# Side-chain changes in a minibinder against Regulator of microtubule dynamics protein 1

The starting design was a 63-residue, two-helix minibinder modelled against Regulator of microtubule dynamics protein 1 from Emiliania huxleyi, possibly a single domain of that protein.

Target: MSRAPTTAAPELGAAHKWYAILLGTRPGSTADKIKSSFAVKQHFDRAAELDPADPTSRHLVGLWCYEVARLSWLERKAASALFASPPEATYQEAYTHLSHAERLEPGFYANNRLLLAKCCSEMGQRQEARDWLAECLAMEPRDADDRKALQEAAKLRY

Starting design: SPRRIMLKFFIRLATKIVSFLQTYISRRSPNPGDSPRRKELEEIINKFKAYIREAKLELKKEQ

Folding the sequences together gives this model.
């Protein structure tokens, strides 16, 4: 039987998010640090499965996808030189996860809307990018993170 | 060097993750010292911030 779409096991989803943090707090070589940033996605994916109503896990997967998708050619060459199977992601994958987070709780995080705009821009969808940017700028910021996102959004032109 | 390039990527990604998790904790528990679980989570995030600082120091050592 497939997992039901409910508020099933938020404690288990939280555990996977904190497990990802614990992986990142282990001191280690430069290679260990880089590997932890690649490995953390699977824990965010699992957290999203265990708590499907929680937008924060969807946001973290989307953020990871966005950052991997925007690796420069030089960064991709560097990853290939260090690892046999460097991670891959697309702006469409990032958009899918980020838009899901927005649908679960509209306006939960201003940077989520800013990242949606950036994904659309990278995919050549200029009008949709402008629409998401306007949605971001219309928010009432709740804290310093929201304020930073609005400040950055105010500088963008699509 | 490839290690230097990828260490910059680690710092970029990890910094954004920590910022989001810090915001998440602050919104769910506005009184940061009020519960043992809240304190434990803050300690974990602070250790992760230290890891990021160590990565930045490693980056500075390379010319």
């Amino acid at each position: 039987m497939s997992r039901a779409p409910t508020t099933a096991a938020p404690e288990l989803g939280a555990a996977h998010k904190w497990y990802a943090i614990l992986l990142g707090t282990r001191p280690g070589s430069t290679a260990d640090k880089i590997k932890s940033s690649f490995a953390v996605k699977q824990h965010f994916d699992r957290a999203a499965e265990l708590d499907p109503a929680d937008p924060t896990s969807r946001h973290l997967v989307g953020l990871w996808c966005y950052e991997v998708a925007r690796l420069s050619w030089l960064e991709r060459k560097a990853a290939s030189a260090l690892f046999a199977s460097p991670p891959e992601a697309t702006y469409q994958e990032a958009y899918t996860h980020l838009s899901h987070a927005e649908r679960l709780e509209p306006g939960f995080y201003a940077n989520n809307r800013l990242l949606l705009a950036k994904c659309c821009s990278e995919m050549g969808q200029r009008q949709e990018a402008r629409d998401w940017l306007a949605e971001c700028l219309a928010m009432e910021p709740r804290d310093a993170d929201d304020r930073k996102a609005l400040q950055e959004a105010a500088k963008l032109r699509y | 060097s490839p290690r230097r390039i990828m260490l910059k990527f680690f710092i970029r990604l990890a910094t954004k993750i920590v910022s989001f998790l810090q915001t998440y904790i602050s919104r769910r528990s506005p009184n940061p010292g009020d519960s043992p679980r809240r304190k434990e989570l803050e300690e974990i995030i602070n250790k992760f911030k230290a890891y990021i600082r160590e990565a930045k120091l490693e980056l500075k050592k390379e010319q």

Binder helix 1 ran from a hydrophobic patch around target A78 and L82, past E67 and L60, to Y109 and D145. In the following loop, binder R27 paired with target D143 and D146. Helix 2 lay against the target stretch from W18 to K33.

Structures and rankings alike came from computational prediction, not from an assay. Each mutant was built on the running best and compared with it. All changes were to the binder.

## Y24M and I44D

Y24, in helix 1, had rested on target T56, and I44, in helix 2, on target I21 and L22. The mutant ranked higher and became the running best. M24 lay against target Y109, D44 touched target L23, and binder R28 gained a salt bridge to target D54. Flexible methionine may have eased the fit, but neither change was tested alone.

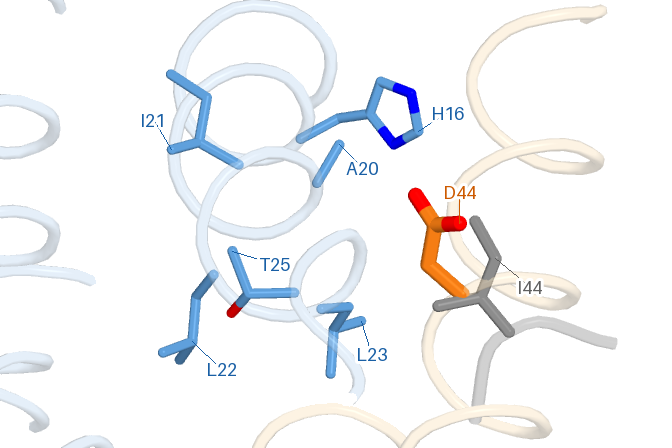
I44D near target I21, L22 and L23, with the old side chain gray, the new one orange and target residues blue. Only one of the repeated predictions is pictured each time, with dashes for its possible hydrogen bonds; the text goes by what most predictions agree on, which may be fewer bonds.

## F9W, F10Y, R28M and F48Y

In helix 1, F9 had contacted target F38, E67 and L71, and F10 target K33. Loop residue R28 had bonded to target D54 and T56, while F48 in helix 2 had no stable partner. The ranking was essentially unchanged. W9 hydrogen-bonded to the target E67 backbone, Y10 kept its contact, Y48 reached target I21, G24 and T25, and M28 disengaged. Gains and losses may have cancelled.

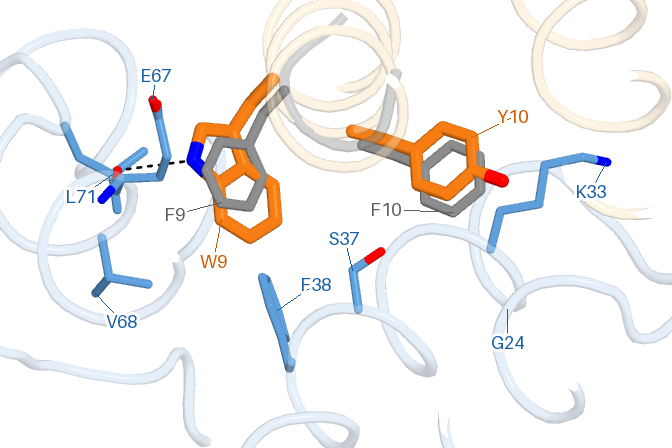
F9W and F10Y with target K33, F38, E67 and L71.

## E43L and E58D

Both positions lay in helix 2, where E43 had no regular contact and E58 had bonded to target T30 and K33. This mutant ranked level with the running best. L43 stayed off the target, and the shorter D58 kept only the K33 salt bridge, suggesting that the T30 hydrogen bond mattered little.

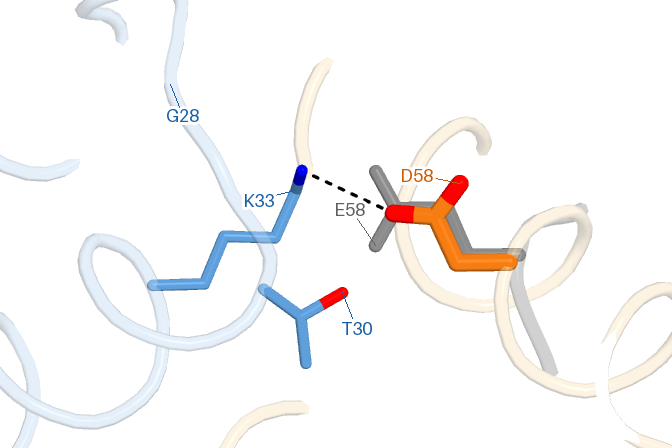
E58D beside target T30 and K33.

## R3E and S19R

Along helix 1, R3 had leaned on target T30 and L82, and S19 had hydrogen-bonded to target D145. No clear difference in rank followed. E3 still touched L82. R19 lay against D145 but also near the positive target K148, which may have offset any attraction.

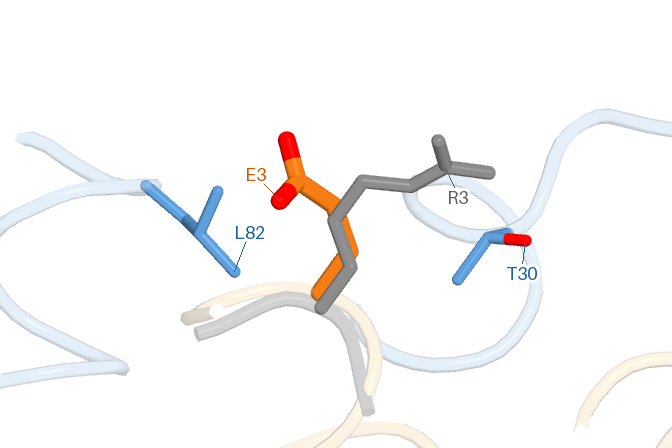
R3E with target T30 and L82.

## L21N and E58S

L21 in helix 1 had touched target Y19, and E58 had held target T30 and K33. The mutant ranked about the same. N21 met target W18 and S58 had no lasting contact, so even the K33 salt bridge appeared dispensable.

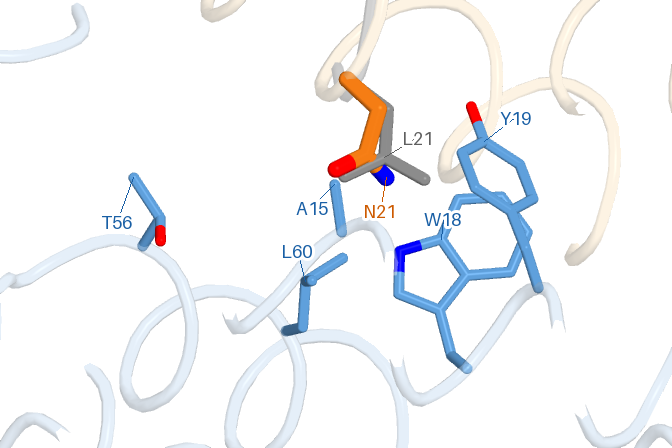
L21N near target W18 and Y19.

## R3K, M24Y, E40A and Y51E

R3 had contacted target T30 and L82, and M24 target Y109. In helix 2, E40 had met target H16, and Y51 target R26, P27 and K33. The ranking held steady. K3 only grazed the target, A40 left it, Y24 rested on target W18 and T56, and E51 formed a salt bridge with K33. Restoring tyrosine had no evident cost in this combination, which cautioned against crediting the earlier gain to M24 alone.

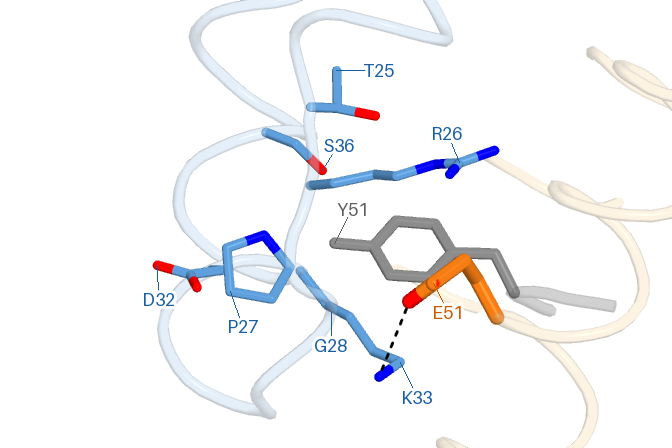
Y51E with target R26, P27 and K33.

## I5E and F20N

I5, early in helix 1, had lain against target L74, E75 and A78. Further along, F20 had sat among target T56, H59, L60, F108 and Y109. The mutant ranked far lower and was discarded. The binder shifted, E5 placed a negative charge beside E75, and N20 retained only L60 and Y109. Charge repulsion and a polar amide in a largely hydrophobic pocket were both plausible causes.

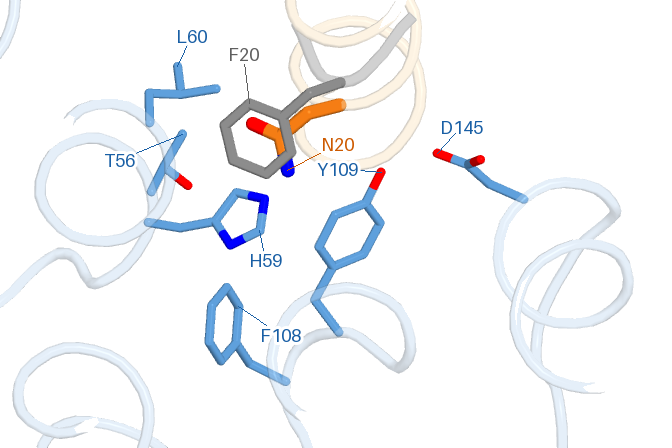
F20N among target T56, H59, L60, F108 and Y109.

## Y51E and E54K

In helix 2, Y51 had covered target R26, P27 and K33, while E54 had only brushed K33. The result was a rank similar to that of the running best. E51 again paired with K33, and K54 found no partner. The salt bridge may have compensated for the lost ring, or this edge may have contributed little.

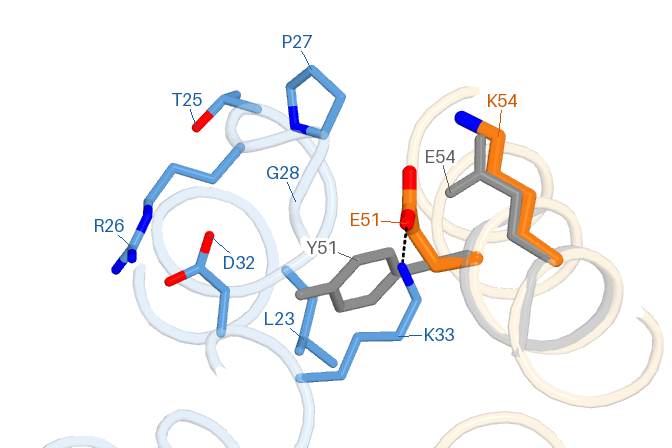
Y51E and E54K near target R26, P27 and K33.

## P2Y and I45L

P2, at the tip of helix 1, had touched target A78, A81 and L82, whereas I45 in helix 2 had no consistent contact. The mutant ranked neither higher nor lower. Y2 kept those neighbours and added target K77, while L45 remained free. The helix tip apparently had room for a ring without benefiting from one.

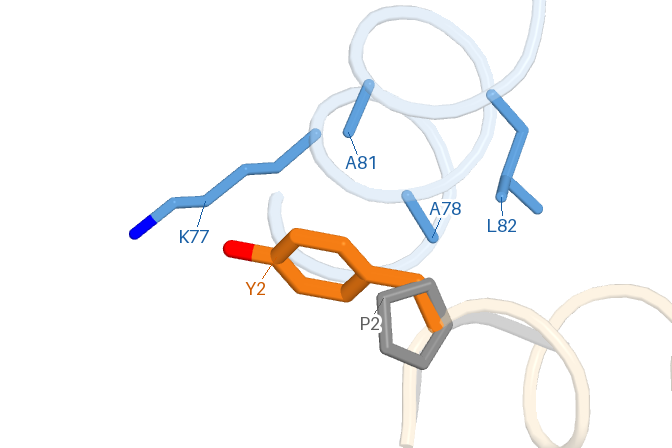
P2Y against target K77, A78, A81 and L82.

## D44E and E58K

D44 had touched target L23, and E58 had bonded to target T30 and K33. The ranking barely moved. E44 contacted target W18, and K58 kept a hydrogen bond to T30 without the salt bridge. Either acid seemed acceptable at position 44, and position 58 tolerated even a charge reversal.

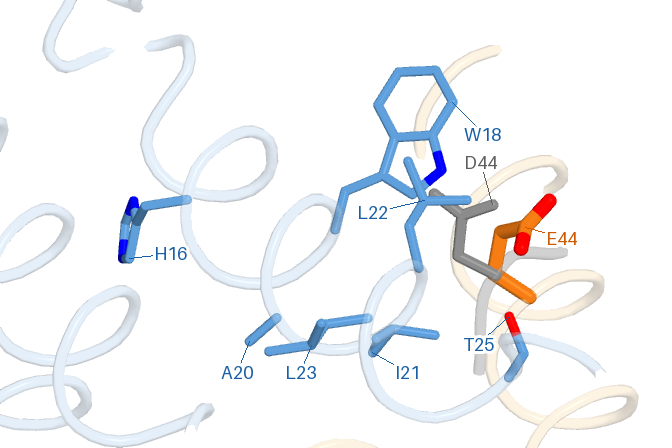
D44E near target W18 and L23.

## R3N, M6A, R28E and K47M

M6 in helix 1 had nestled among target I34, F38, A78, A79 and L82. R3 had touched target T30 and L82, R28 had bonded to target D54 and T56, and K47 in helix 2 had no firm contact. This mutant ranked lower and was dropped. The binder moved, N3 and A6 merely grazed L82, and E28 and M47 were unengaged. Lost hydrophobic bulk at position 6 was a likely cause, since positions 3 and 28 had tolerated other changes, although E28 might also have been repelled by D54.

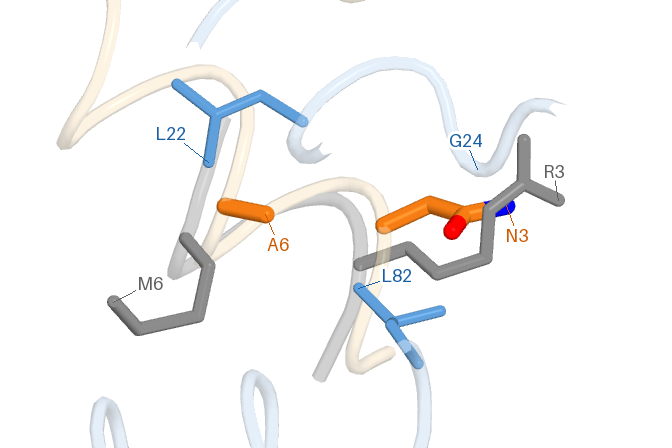
M6A and R3N with target L22, G24 and L82, the old binder overlaid on the new pose.

## F20V, P36E, L41Y and E62L

F20 had occupied the pocket formed by target T56, H59, L60, F108 and Y109. In helix 2, L41 had touched target L12 and H16, E62 had skimmed target T30, and P36 had no settled contact. The mutant ranked higher, and all four changes entered the running best.

The binder repositioned. V20 contacted H59, L60 and Y109, binder M24 reached F108, and Y41 hydrogen-bonded to target D54 and T56. Binder R37 formed salt bridges with target D51 and D54, while E36 and L62 stayed clear. A smaller but still hydrophobic residue at position 20 may have let helix 2 engage this polar patch, though no change was isolated.

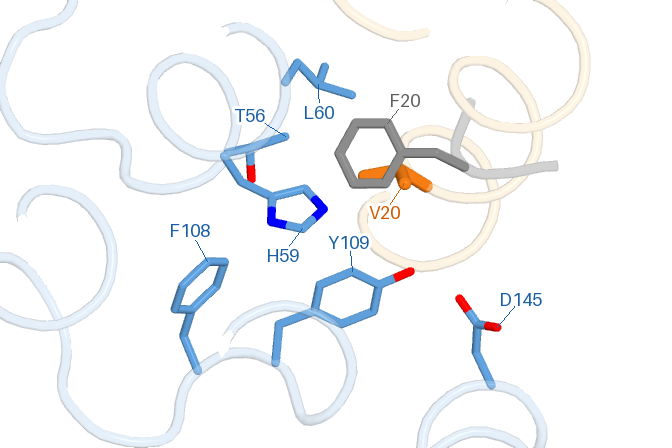
F20V among target T56, H59, L60, F108 and Y109.

## S19R and E40G

S19 now only grazed target D145, and E40 rested on target R3. Changing both left the rank much as it was. G40 lost its contact, and R19 again lay on D145 near target K148. Neither position appeared decisive.

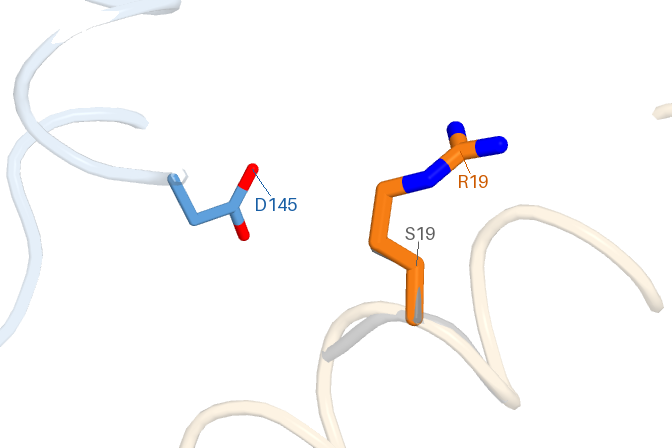
S19R beside target D145.

## F10A and S19R

F10 in helix 1 had no persistent contact in the running best, and S19 scarcely reached target D145. The mutant ranked on a par with it. The pose shifted, with A10 brushing target S37, R19 touching D145 and binder M6 regaining target F38. The ring at position 10 seemed unnecessary in this background.

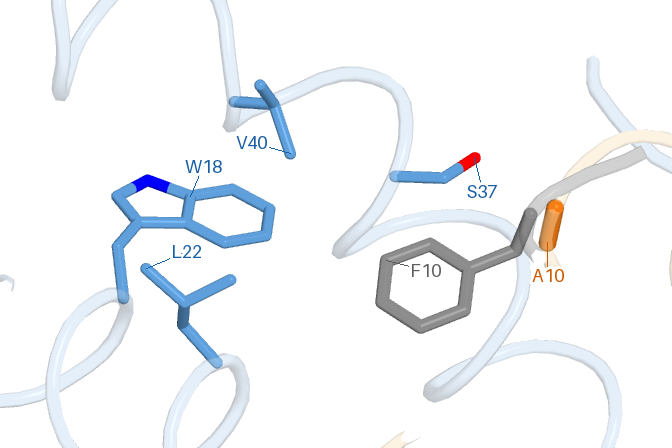
F10A near target S37 and V40.

## I17W, S19Y, M24W and Y51W

I17, midway along helix 1, had contacted target F44 and L60, and S19 had grazed target D145. M24 had touched target T56, F108 and Y109, and Y51 target L22. The mutant ranked lower and was not kept. W17 added target V40 and W64 and a hydrogen bond to the L60 backbone, but W24 retained only T56. Y19 still only skimmed D145, and W51 met target T25. The large rings probably displaced the binder, which lost the hydrogen bonds from its Y41 to target T56 and its D44 to target H43.

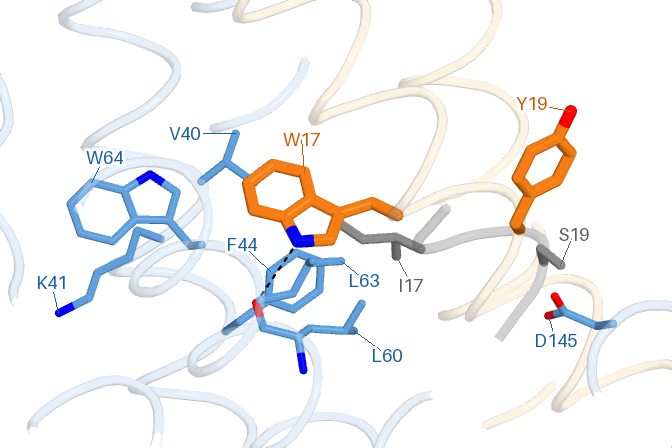
I17W and S19Y with target V40, F44, L60, W64 and D145.

## V20F, R27L, E43K and A55R

V20 had contacted target H59, L60 and Y109. R27 had formed salt bridges with target D143 and D146 and a hydrogen bond to the F108 backbone, despite lying against the positive target R142. E43 and A55 in helix 2 had been unengaged. A lower rank resulted, leaving the running best in place. L27 kept only R142, and K43 and R55 found no partners. F20 regained target T56 and F108, but the binder shifted and its I17 lost target F44. Loss of the arginine's bonds, the returning ring, or both could have been responsible.

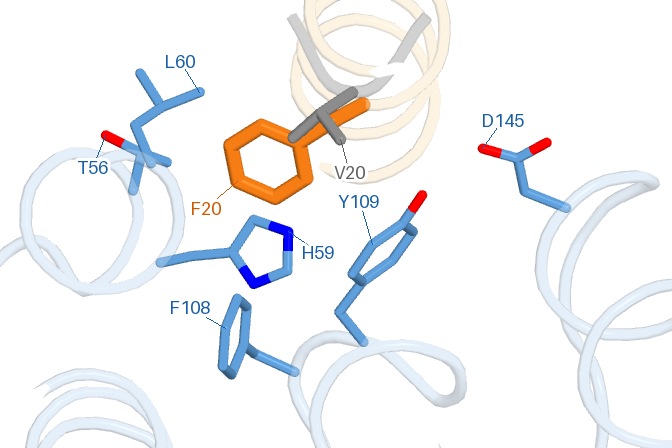
V20F with target T56, H59, L60, F108 and Y109.

## I5L, V20F, R27E and K47Y

I5 had lain on target L74, E75 and A78, and K47 had brushed target T6 and T7. V20 had sat by target L60, and R27 had bridged target D143 and D146. This combination ranked lower and was set aside. L5 lost E75, Y47 reached target L22, and F20 refilled its pocket in a shifted pose. E27 touched D143, putting an acid where the target offered acids. This was probably unfavorable, but its effect could not be separated from that of V20F.

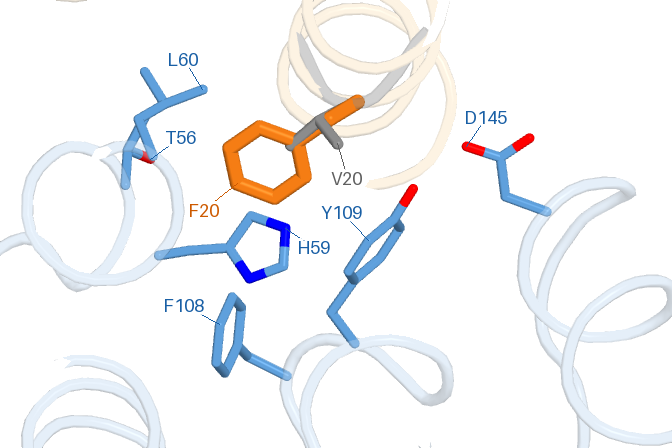
V20F near target H59, L60, F108 and Y109.

## M6Y, K16W, Y51A and E58Y

In helix 1, M6 had touched target A78, A79 and L82, and K16 had lain on target L63 and paired with E67. Y51 had contacted target L22, and E58 had grazed target L23 and G24. The mutant ranked about equal to the running best. Y6 met target L82 and F83, while W16 spread over target L63, Y66, E67 and L115. A51 disengaged, and Y58 reached L22. Aromatic surface may have made up for the lost salt bridge, and tyrosine preserved bulk at position 6.

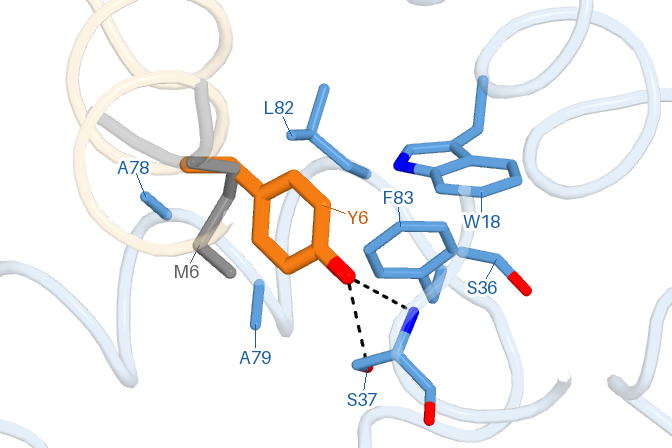
M6Y near target A78, A79, L82 and F83.

## The final design

The best design overall carried F20V, Y24M, P36E, L41Y, I44D and E62L. It ranked higher than the start, and its interface was predicted with confidence.

Final design: SPRRIMLKFFIRLATKIVSVLQTMISRRSPNPGDSERRKEYEEDINKFKAYIREAKLELKKLQ

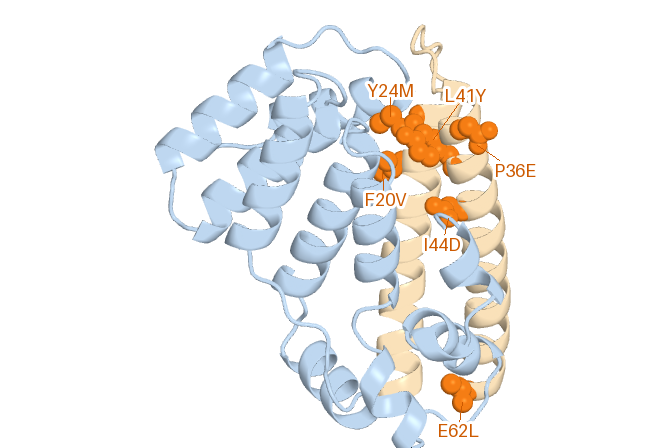
The final complex, with the target pale blue, the binder pale orange and side chains that differ from the start as orange spheres.

## What this target wants from a binder

The predictions favored a hydrophobic face along helix 1: binder I5 and a sizeable residue at position 6 near target A78 and L82, F9 on target L71, and L13 and I17 on target W64, F44 and L60. Compact V20 with M24 suited the pocket by target Y109 in the best design.

Polar contacts flanked this face. Binder R12 and K16 paired with target E67, although tryptophan was tolerated at position 16, and binder R27 paired with target D143 and D146. From helix 2, R37 and Y41 engaged the patch around target D54, and D44 bonded to target H43. R12, L13 and R37 were never changed, so their roles rested on modelled contacts alone. Binder positions 2, 10, 43 and 58 appeared permissive.

The predictions disfavored mutants that placed an acid at position 5 or a polar residue at 20, cut position 6 to alanine, replaced R27 while restoring F20, or crowded positions 17 and 24 with tryptophan. Because every mutant combined changes, these preferences applied more securely to the combinations than to any single residue.